Steps toward a minibinder for a phage lysozyme

The target is Lysozyme, from unclassified Caudoviricetes; the chain shown may be one domain of it.

Target sequence: MKSGMNSEGLEVSGLDYFKQRVSDAFRIEKGSIPTARAYGSRLGELVDRNVDEDFQMSVYERILEAFEEPENDLLDGKLKTVSISTEGNKTLISVRCVFNGQDVELKGLTYE

Starting binder: SNTLIFDAEGQNELLEELKKIPEMRSFEAFERFIRKVFREEGVQMSESTQKRLIKSLFRRLQKRIAQ

The two are predicted to dock like this:
């Protein structure tokens, strides 16, 4: 079973670790780590974009790319759907996947 | 809602089926088929978004064929 450490130095494993790996891969800009240039995502490129059809497609494409990148270590999960919504002036991105035969929803704030 | 555009599971299933059809290796044939699917599903996307999605799906199909 894969395991790691959270920001507090405590061990995380299983689903909690998978969620951490997704969150980290989405947050870190692809190419920003010189020794691991494939790691991360291109979601940061969308900061301050208008939320329209092109934006929604761009978010989806970048999430697909992040899940397919072996360096992100997300291949033990299977992406199902992406949902994009707004709350006030913030854009919320929700990702549904399957991990260890379980339906999982990952929610987050991405943009203001 | 844009469930077709965000349905990775459904898209992956479609691409696995289209991988088996030699005619789908032509972008022109692929585009005609996907646009037929869009019409049948009543897709409300703009023309530019439809074209962008078709190109993205075709690139993913080519990647699966190359495996």
């Amino acid at each position: 079973m894969k395991s790691g450490m959270n920001s507090e130095g405590l061990e995380v494993s299983g689903l909690d670790y998978f969620k951490q790996r997704v969150s980290d891969a989405f947050r870190i800009e692809k190419g920003s780590i010189p020794t691991a240039r494939a790691y991360g995502s291109r979601l940061g490129e969308l900061v301050d974009r208008n939320v329209d059809e092109d934006f929604q497609m761009s978010v989806y494409e970048r999430i697909l790319e992040a899940f397919e990148e072996p360096e992100n270590d997300l291949l033990d999960g299977k992406l199902k759907t992406v949902s994009i919504s707004t709350e006030g002036n913030k854009t919320l991105i929700s990702v549904r996947c399957v991990f260890n035969g379980q339906d999982v929803e990952l929610k987050g704030l991405t943009y203001e | 809602s844009n469930t077709l555009i965000f349905d990775a599971e459904g898209q992956n299933e479609l691409l696995e089926e289209l991988k088996k059809i030699p005619e789908m290796r032509s972008f022109e044939a692929f585009e005609r088929f996907i646009r037929k699917v869009f019409r049948e599903e009543g897709v409300q996307m703009s023309e530019s978004t439809q074209k962008r999605l078709i190109k993205s799906l075709f690139r993913r199909l080519q990647k699966r064929i190359a495996q």

Every structure and every binding effect described here is computed; nothing has been measured in a laboratory.

Step 1. Glutamate 9 to methionine in the binder's first helix is paired with arginine 52 to glutamate in its third. What does this double swap do to the starting design, the first incumbent? Prediction: it is expected to reduce affinity, so the incumbent stays. Neither version has a modelled pose firm enough to say what residues 9 and 52 touch, before or after. The swaps remove one negative charge and reverse a positive one, and a charge mismatch with the target is a possible cause.

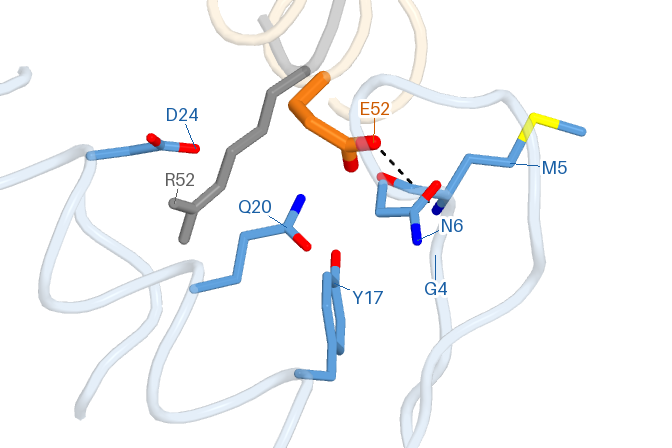
Close-up of arginine 52 to glutamate, old side chain gray and new one orange, with target residues Gly4, Met5, Asn6, Tyr17, Gln20 and Asp24 in blue. Here and below, any dashes link polar atoms that lie close in one sampled model; the text goes by what most predictions agree on, which may be fewer bonds.

Step 2. Phenylalanine 6, on the binder's first strand, becomes tryptophan, while in helix 1 glutamate 9 goes to leucine and glutamine 11 to serine. Does the larger aromatic ring, with a greasier helix behind it, help? Prediction: the predicted effect is negative, and the incumbent is kept. The pose is too uncertain to show contacts for any of the three, old or new. Losing the charge at position 9 may contribute, but the swaps cannot be separated.

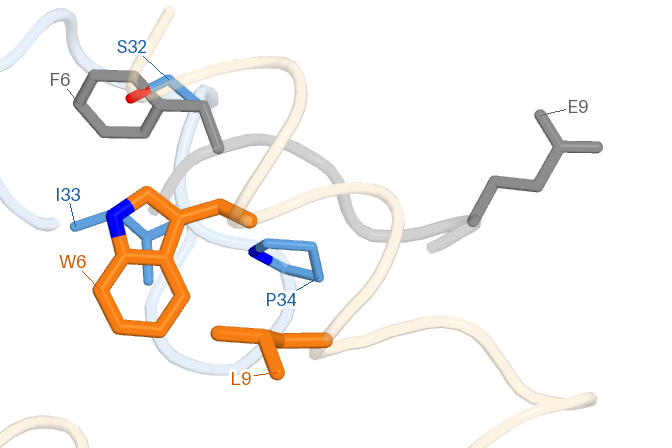
Close-up of phenylalanine 6 to tryptophan and glutamate 9 to leucine, with target residues Ser32, Ile33 and Pro34.

Step 3. Glutamine 44 to methionine, in the loop before helix 3, comes with threonine 49 to valine and arginine 52 to lysine, both in that helix. Can position 52 change its side chain but keep its charge? Prediction: this trio is expected to reduce affinity, and none of it is carried forward. No contact can be assigned reliably to either version. Lysine is still positive, so charge alone does not account for the result; the polar groups lost at 44 and 49 may matter.

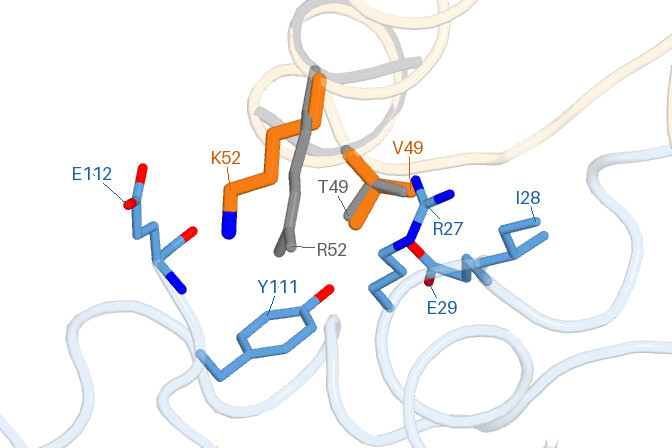
Close-up of arginine 52 to lysine and threonine 49 to valine, with target residues Arg27, Ile28, Glu29, Tyr111 and Glu112.

Step 4. What if phenylalanine 6 to tyrosine, which adds a hydroxyl to the strand 1 ring, is combined with arginine 52 to threonine in helix 3? Prediction: affinity is expected to fall, and the incumbent is unchanged. With no trustworthy pose on either side of the comparison, the contacts explain nothing here. The lost positive charge at 52 is one candidate, the added polarity at 6 another.

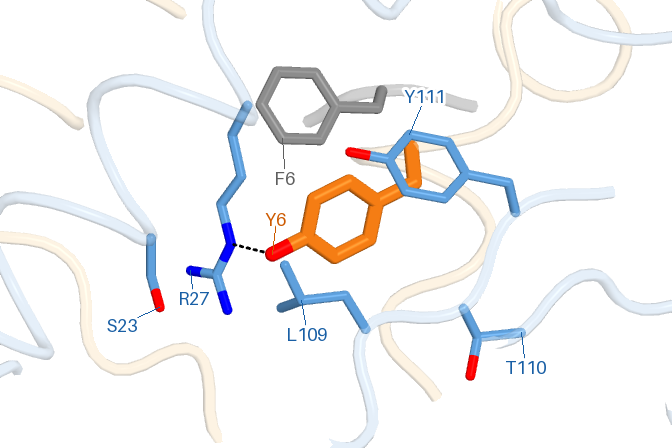
Close-up of phenylalanine 6 to tyrosine, with target residues Ser23, Arg27, Leu109, Thr110 and Tyr111.

Step 5. Three swaps fall near the start of the chain: asparagine 2 to valine and phenylalanine 6 to histidine on strand 1, and alanine 8 to threonine at the start of helix 1. How does the binder fare? Prediction: the predicted effect is negative, so all three are dropped. The model does not settle where these residues lie against the target, before or after. Histidine is smaller and more polar than phenylalanine, which may cost nonpolar contact.

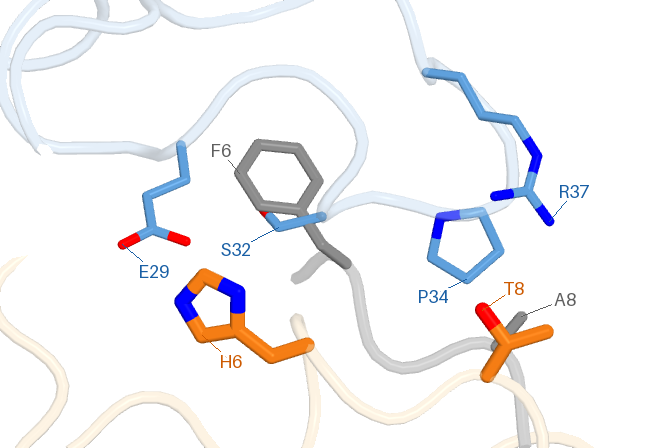
Close-up of phenylalanine 6 to histidine and alanine 8 to threonine, with target residues Glu29, Ser32, Pro34 and Arg37.

Step 6. Helix 3 takes arginine 52 to isoleucine, serine 56 to tyrosine and arginine 60 to leucine. Does trading two positive charges for nonpolar bulk pay? Prediction: it is expected to leave affinity about where it was, and the incumbent stays. Neither version gives contacts that can be relied on. Lost charge and gained nonpolar surface may roughly cancel, though that is only a guess.

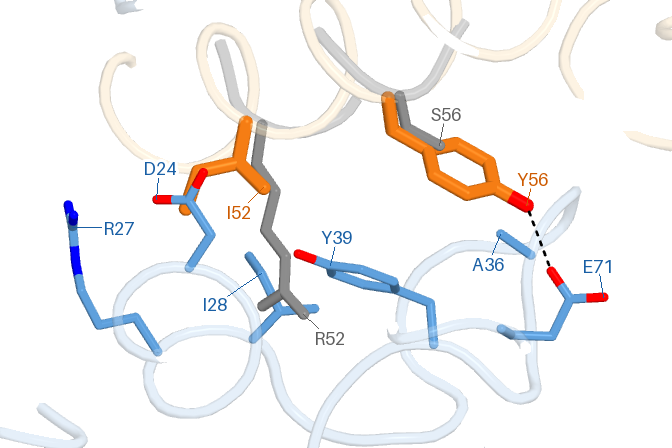
Close-up of arginine 52 to isoleucine and serine 56 to tyrosine, with target residues Asp24, Arg27, Ile28, Ala36, Tyr39 and Glu71.

Step 7. Phenylalanine 6 to histidine returns, now with alanine 8 to glutamine and glutamate 9 to serine in helix 1. Do these neighbors suit it better? Prediction: the set is expected to reduce affinity, and the incumbent holds. Contacts remain undefined for both old and new side chains. As in step 5, a smaller, more polar ring may be a poor replacement, but this set also removes the charge at 9.

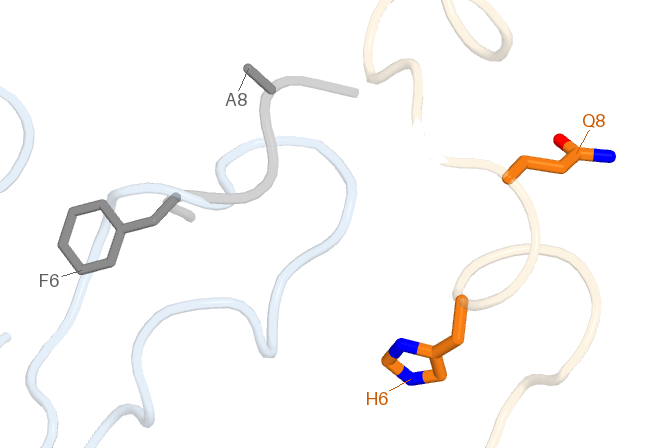
Close-up of phenylalanine 6 to histidine and alanine 8 to glutamine, with no target residue close enough to be drawn.

Step 8. Methionine 45 to leucine, in the loop before helix 3, joins arginine 60 to tyrosine and lysine 63 to glutamate within that helix. What follows? Prediction: the predicted effect is negative, and nothing is adopted. The interface is not resolved well enough to compare contacts. Methionine and leucine are both nonpolar, so the loss of positive charge at 60 and its reversal at 63 look the likelier causes.

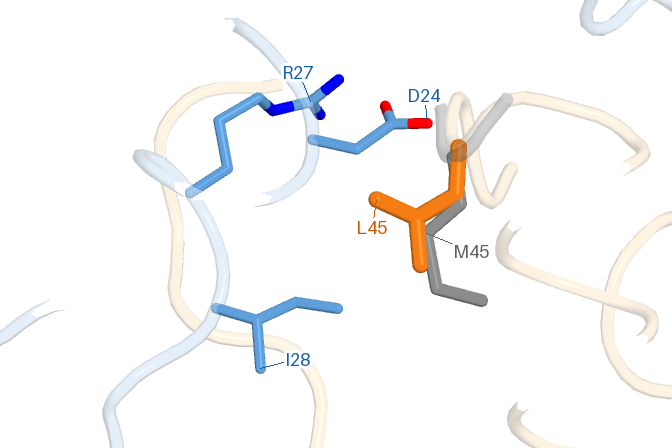
Close-up of methionine 45 to leucine, with target residues Asp24, Arg27 and Ile28.

Step 9. Glutamate 9 to glutamine keeps a similar size but drops the charge, and arginine 52 to isoleucine drops another. Is the binder better without both? Prediction: no, affinity is expected to go down, and the incumbent remains. No dependable contacts exist for either position in either version. Isoleucine 52 also appeared in step 6, where its set was about neutral, so the lost charge at 9 may weigh here; the different companions leave that open.

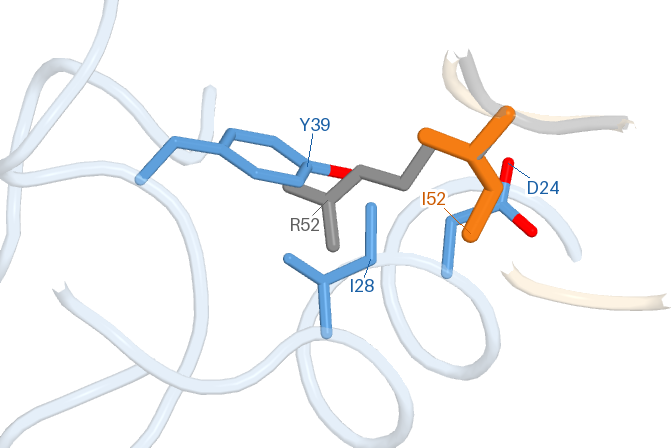
Close-up of arginine 52 to isoleucine, with target residues Asp24, Ile28 and Tyr39.

Step 10. Serine 46 to threonine, a small change in the loop before helix 3, is made alongside arginine 52 to tyrosine. Can an aromatic ring stand in for the arginine? Prediction: the pair is expected to reduce affinity, and the incumbent is retained. The modelled pose gives no firm contacts to compare. Tyrosine lacks arginine's positive charge, which may be part of the reason.

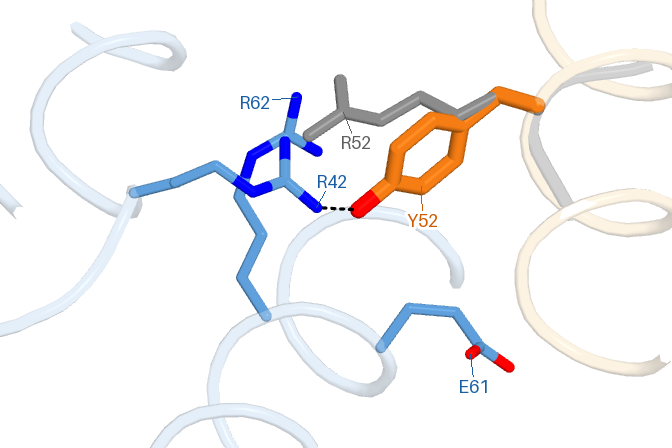
Close-up of arginine 52 to tyrosine, with target residues Arg42, Glu61 and Arg62.

Step 11. Asparagine 2 to leucine on strand 1, glutamine 11 to tyrosine in helix 1 and arginine 60 to glutamate in helix 3 are tried together. Is the mix favorable? Prediction: its predicted effect is negative, and the three swaps are set aside. Old and new contacts are equally unclear. The charge reversal at 60 is a plausible cost, but no variant tests it alone.

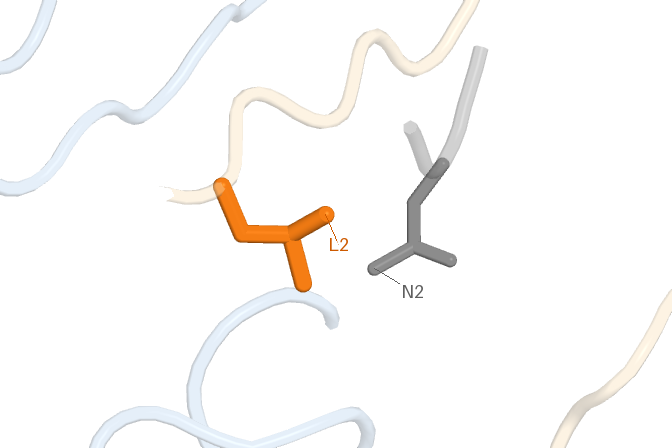
Close-up of asparagine 2 to leucine, with no target residue close enough to be drawn.

Step 12. Aspartate 7, at the end of strand 1, goes to serine, and serine 56 in helix 3 to asparagine. Does the negative charge at 7 matter? Prediction: the double swap is expected to reduce affinity, leaving the incumbent in place. No reliable contacts are available to explain it. Serine 56 stays polar as asparagine, so the charge lost at 7 is the more noticeable change, though not a proven cause.

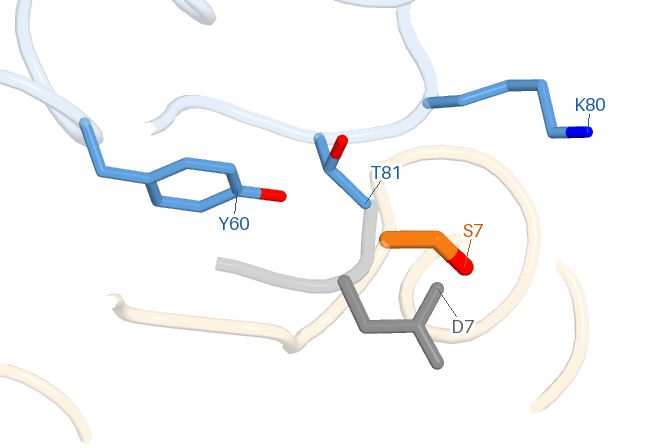
Close-up of aspartate 7 to serine, with target residues Tyr60, Lys80 and Thr81.

Step 13. Aspartate 7 to asparagine and glutamine 11 to leucine are joined by arginine 52 to proline, inside helix 3. What does the proline do in this company? Prediction: the trio is expected to reduce affinity, and the incumbent is not replaced. The model offers no settled contacts for any of these residues. Proline fits poorly within a helix, so a disturbed helix 3 is a reasonable inference.

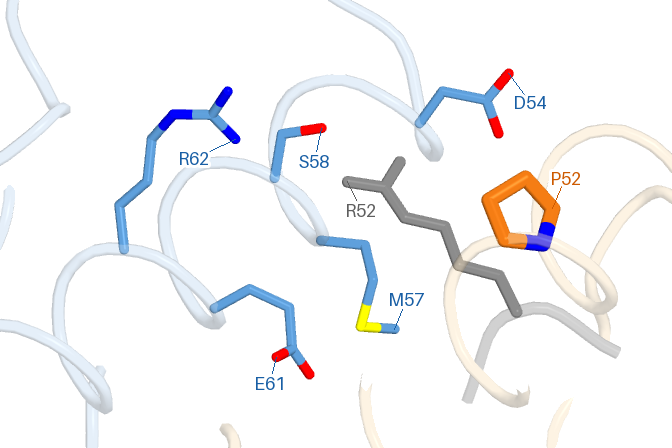
Close-up of arginine 52 to proline, with target residues Asp54, Met57, Ser58, Glu61 and Arg62.

Step 14. Glutamate 9 to aspartate keeps the charge on a shorter side chain, while leucine 53 to lysine puts a charge where helix 3 had a nonpolar residue. Is this gentler on the binder? Prediction: affinity is expected to drop, and neither swap is kept. Again no firm pose shows what was lost. The new charge at 53 may be unwelcome, and the shorter reach at 9 may also count.

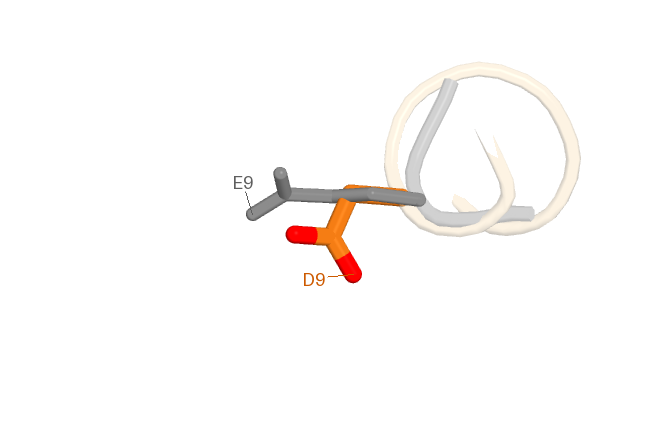
Close-up of glutamate 9 to aspartate, with no target residue close enough to be drawn.

Step 15. Glycine 10 to alanine in helix 1, proline 22 to glutamate in a loop and isoleucine 65 to leucine near the end of helix 3 are made at once. What changes? Prediction: the set is expected to enhance affinity by a large margin. It becomes the incumbent, and all three swaps carry forward. None of the new residues holds a lasting contact with the target, so the gain is probably indirect. Alanine favors a helix more than glycine does, which may steady the binder, but the credit cannot be divided among the three.

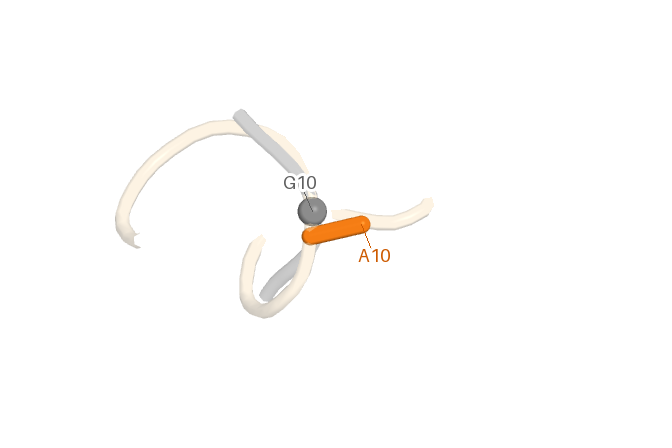
Close-up of glycine 10 to alanine, with no target residue close enough to be drawn.

Step 16. Isoleucine 5 to threonine, on strand 1, is paired with lysine 63 to arginine in helix 3. Is a polar side chain acceptable at 5? Prediction: the pair is expected to enhance affinity, plainly though not hugely, and both swaps join the incumbent. The old isoleucine rests against the target's Ser83; threonine hydrogen-bonds to that same serine. At 63, lysine and arginine alike make only a marginal contact with the target's Glu68. Elsewhere, the binder's Ser1 now sits against Glu87 and its Thr49 against Glu53. A polar partner for Ser83 is a likely benefit, but the two swaps are not tested apart.

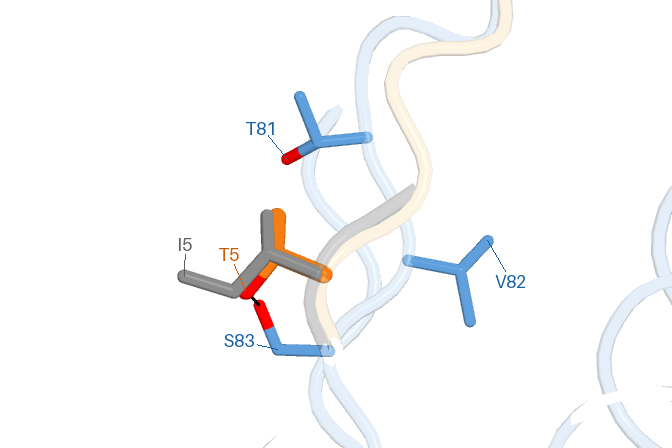
Close-up of isoleucine 5 to threonine, with target residues Thr81, Val82 and Ser83.

The last incumbent is the overall best, predicted to be far better than the start, with a confident modelled interface. It carries alanine 10, glutamate 22, leucine 65, threonine 5 and arginine 63.

Final binder: SNTLTFDAEAQNELLEELKKIEEMRSFEAFERFIRKVFREEGVQMSESTQKRLIKSLFRRLQRRLAQ

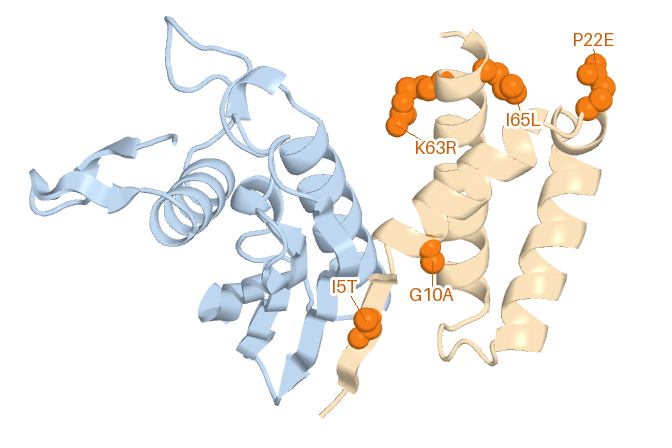
The whole final complex, target pale blue and binder pale orange, with the side chains that differ from the start as orange spheres.

What this target wants, as far as the predictions go, is a strand laid along its own strand and a helix that answers its acidic helical surface. Binder residues 2, 4, 6, 8 and 9 pair backbone to backbone with target residues Thr86, Ile84, Val82 and Lys80, the last serving both 8 and 9. Beside them, Thr3 and Thr5 hydrogen-bond to Ser85 and Ser83, so small polar side chains suit these places.

Position 6 favors phenylalanine, which lies against Gln56, Met57, Tyr60 and Ile84 of the target. Sets containing tryptophan, tyrosine or histidine there all fare worse. Position 9 favors glutamate, which forms a salt bridge with Lys78; every set that changes it is predicted to be worse, even the one with aspartate. Small Ala8 fits against Tyr60 and Leu79, and Gln11 hydrogen-bonds to Tyr60.

On helix 3, Arg52 forms salt bridges with Asp54 and Glu61 and hydrogen-bonds to Ser58, despite the like charge of Arg62 nearby. No replacement tried there improves the binder, though the set with isoleucine, tyrosine 56 and leucine 60 is about neutral. Leu53 offers Met57 a nonpolar partner, while Ser46 and Thr49 hydrogen-bond to Glu53.

The predictions therefore favor keeping the ring at 6, the acid at 9 and the arginine at 52, and avoiding lysine at 53 or proline within helix 3. These cautions stay tentative: the losing swaps always came in groups, and were tried before the binder had a confident pose. The largest gain came from residues that hold no lasting contact with the target, a reminder that the binder's own fold may matter as much as its contact surface.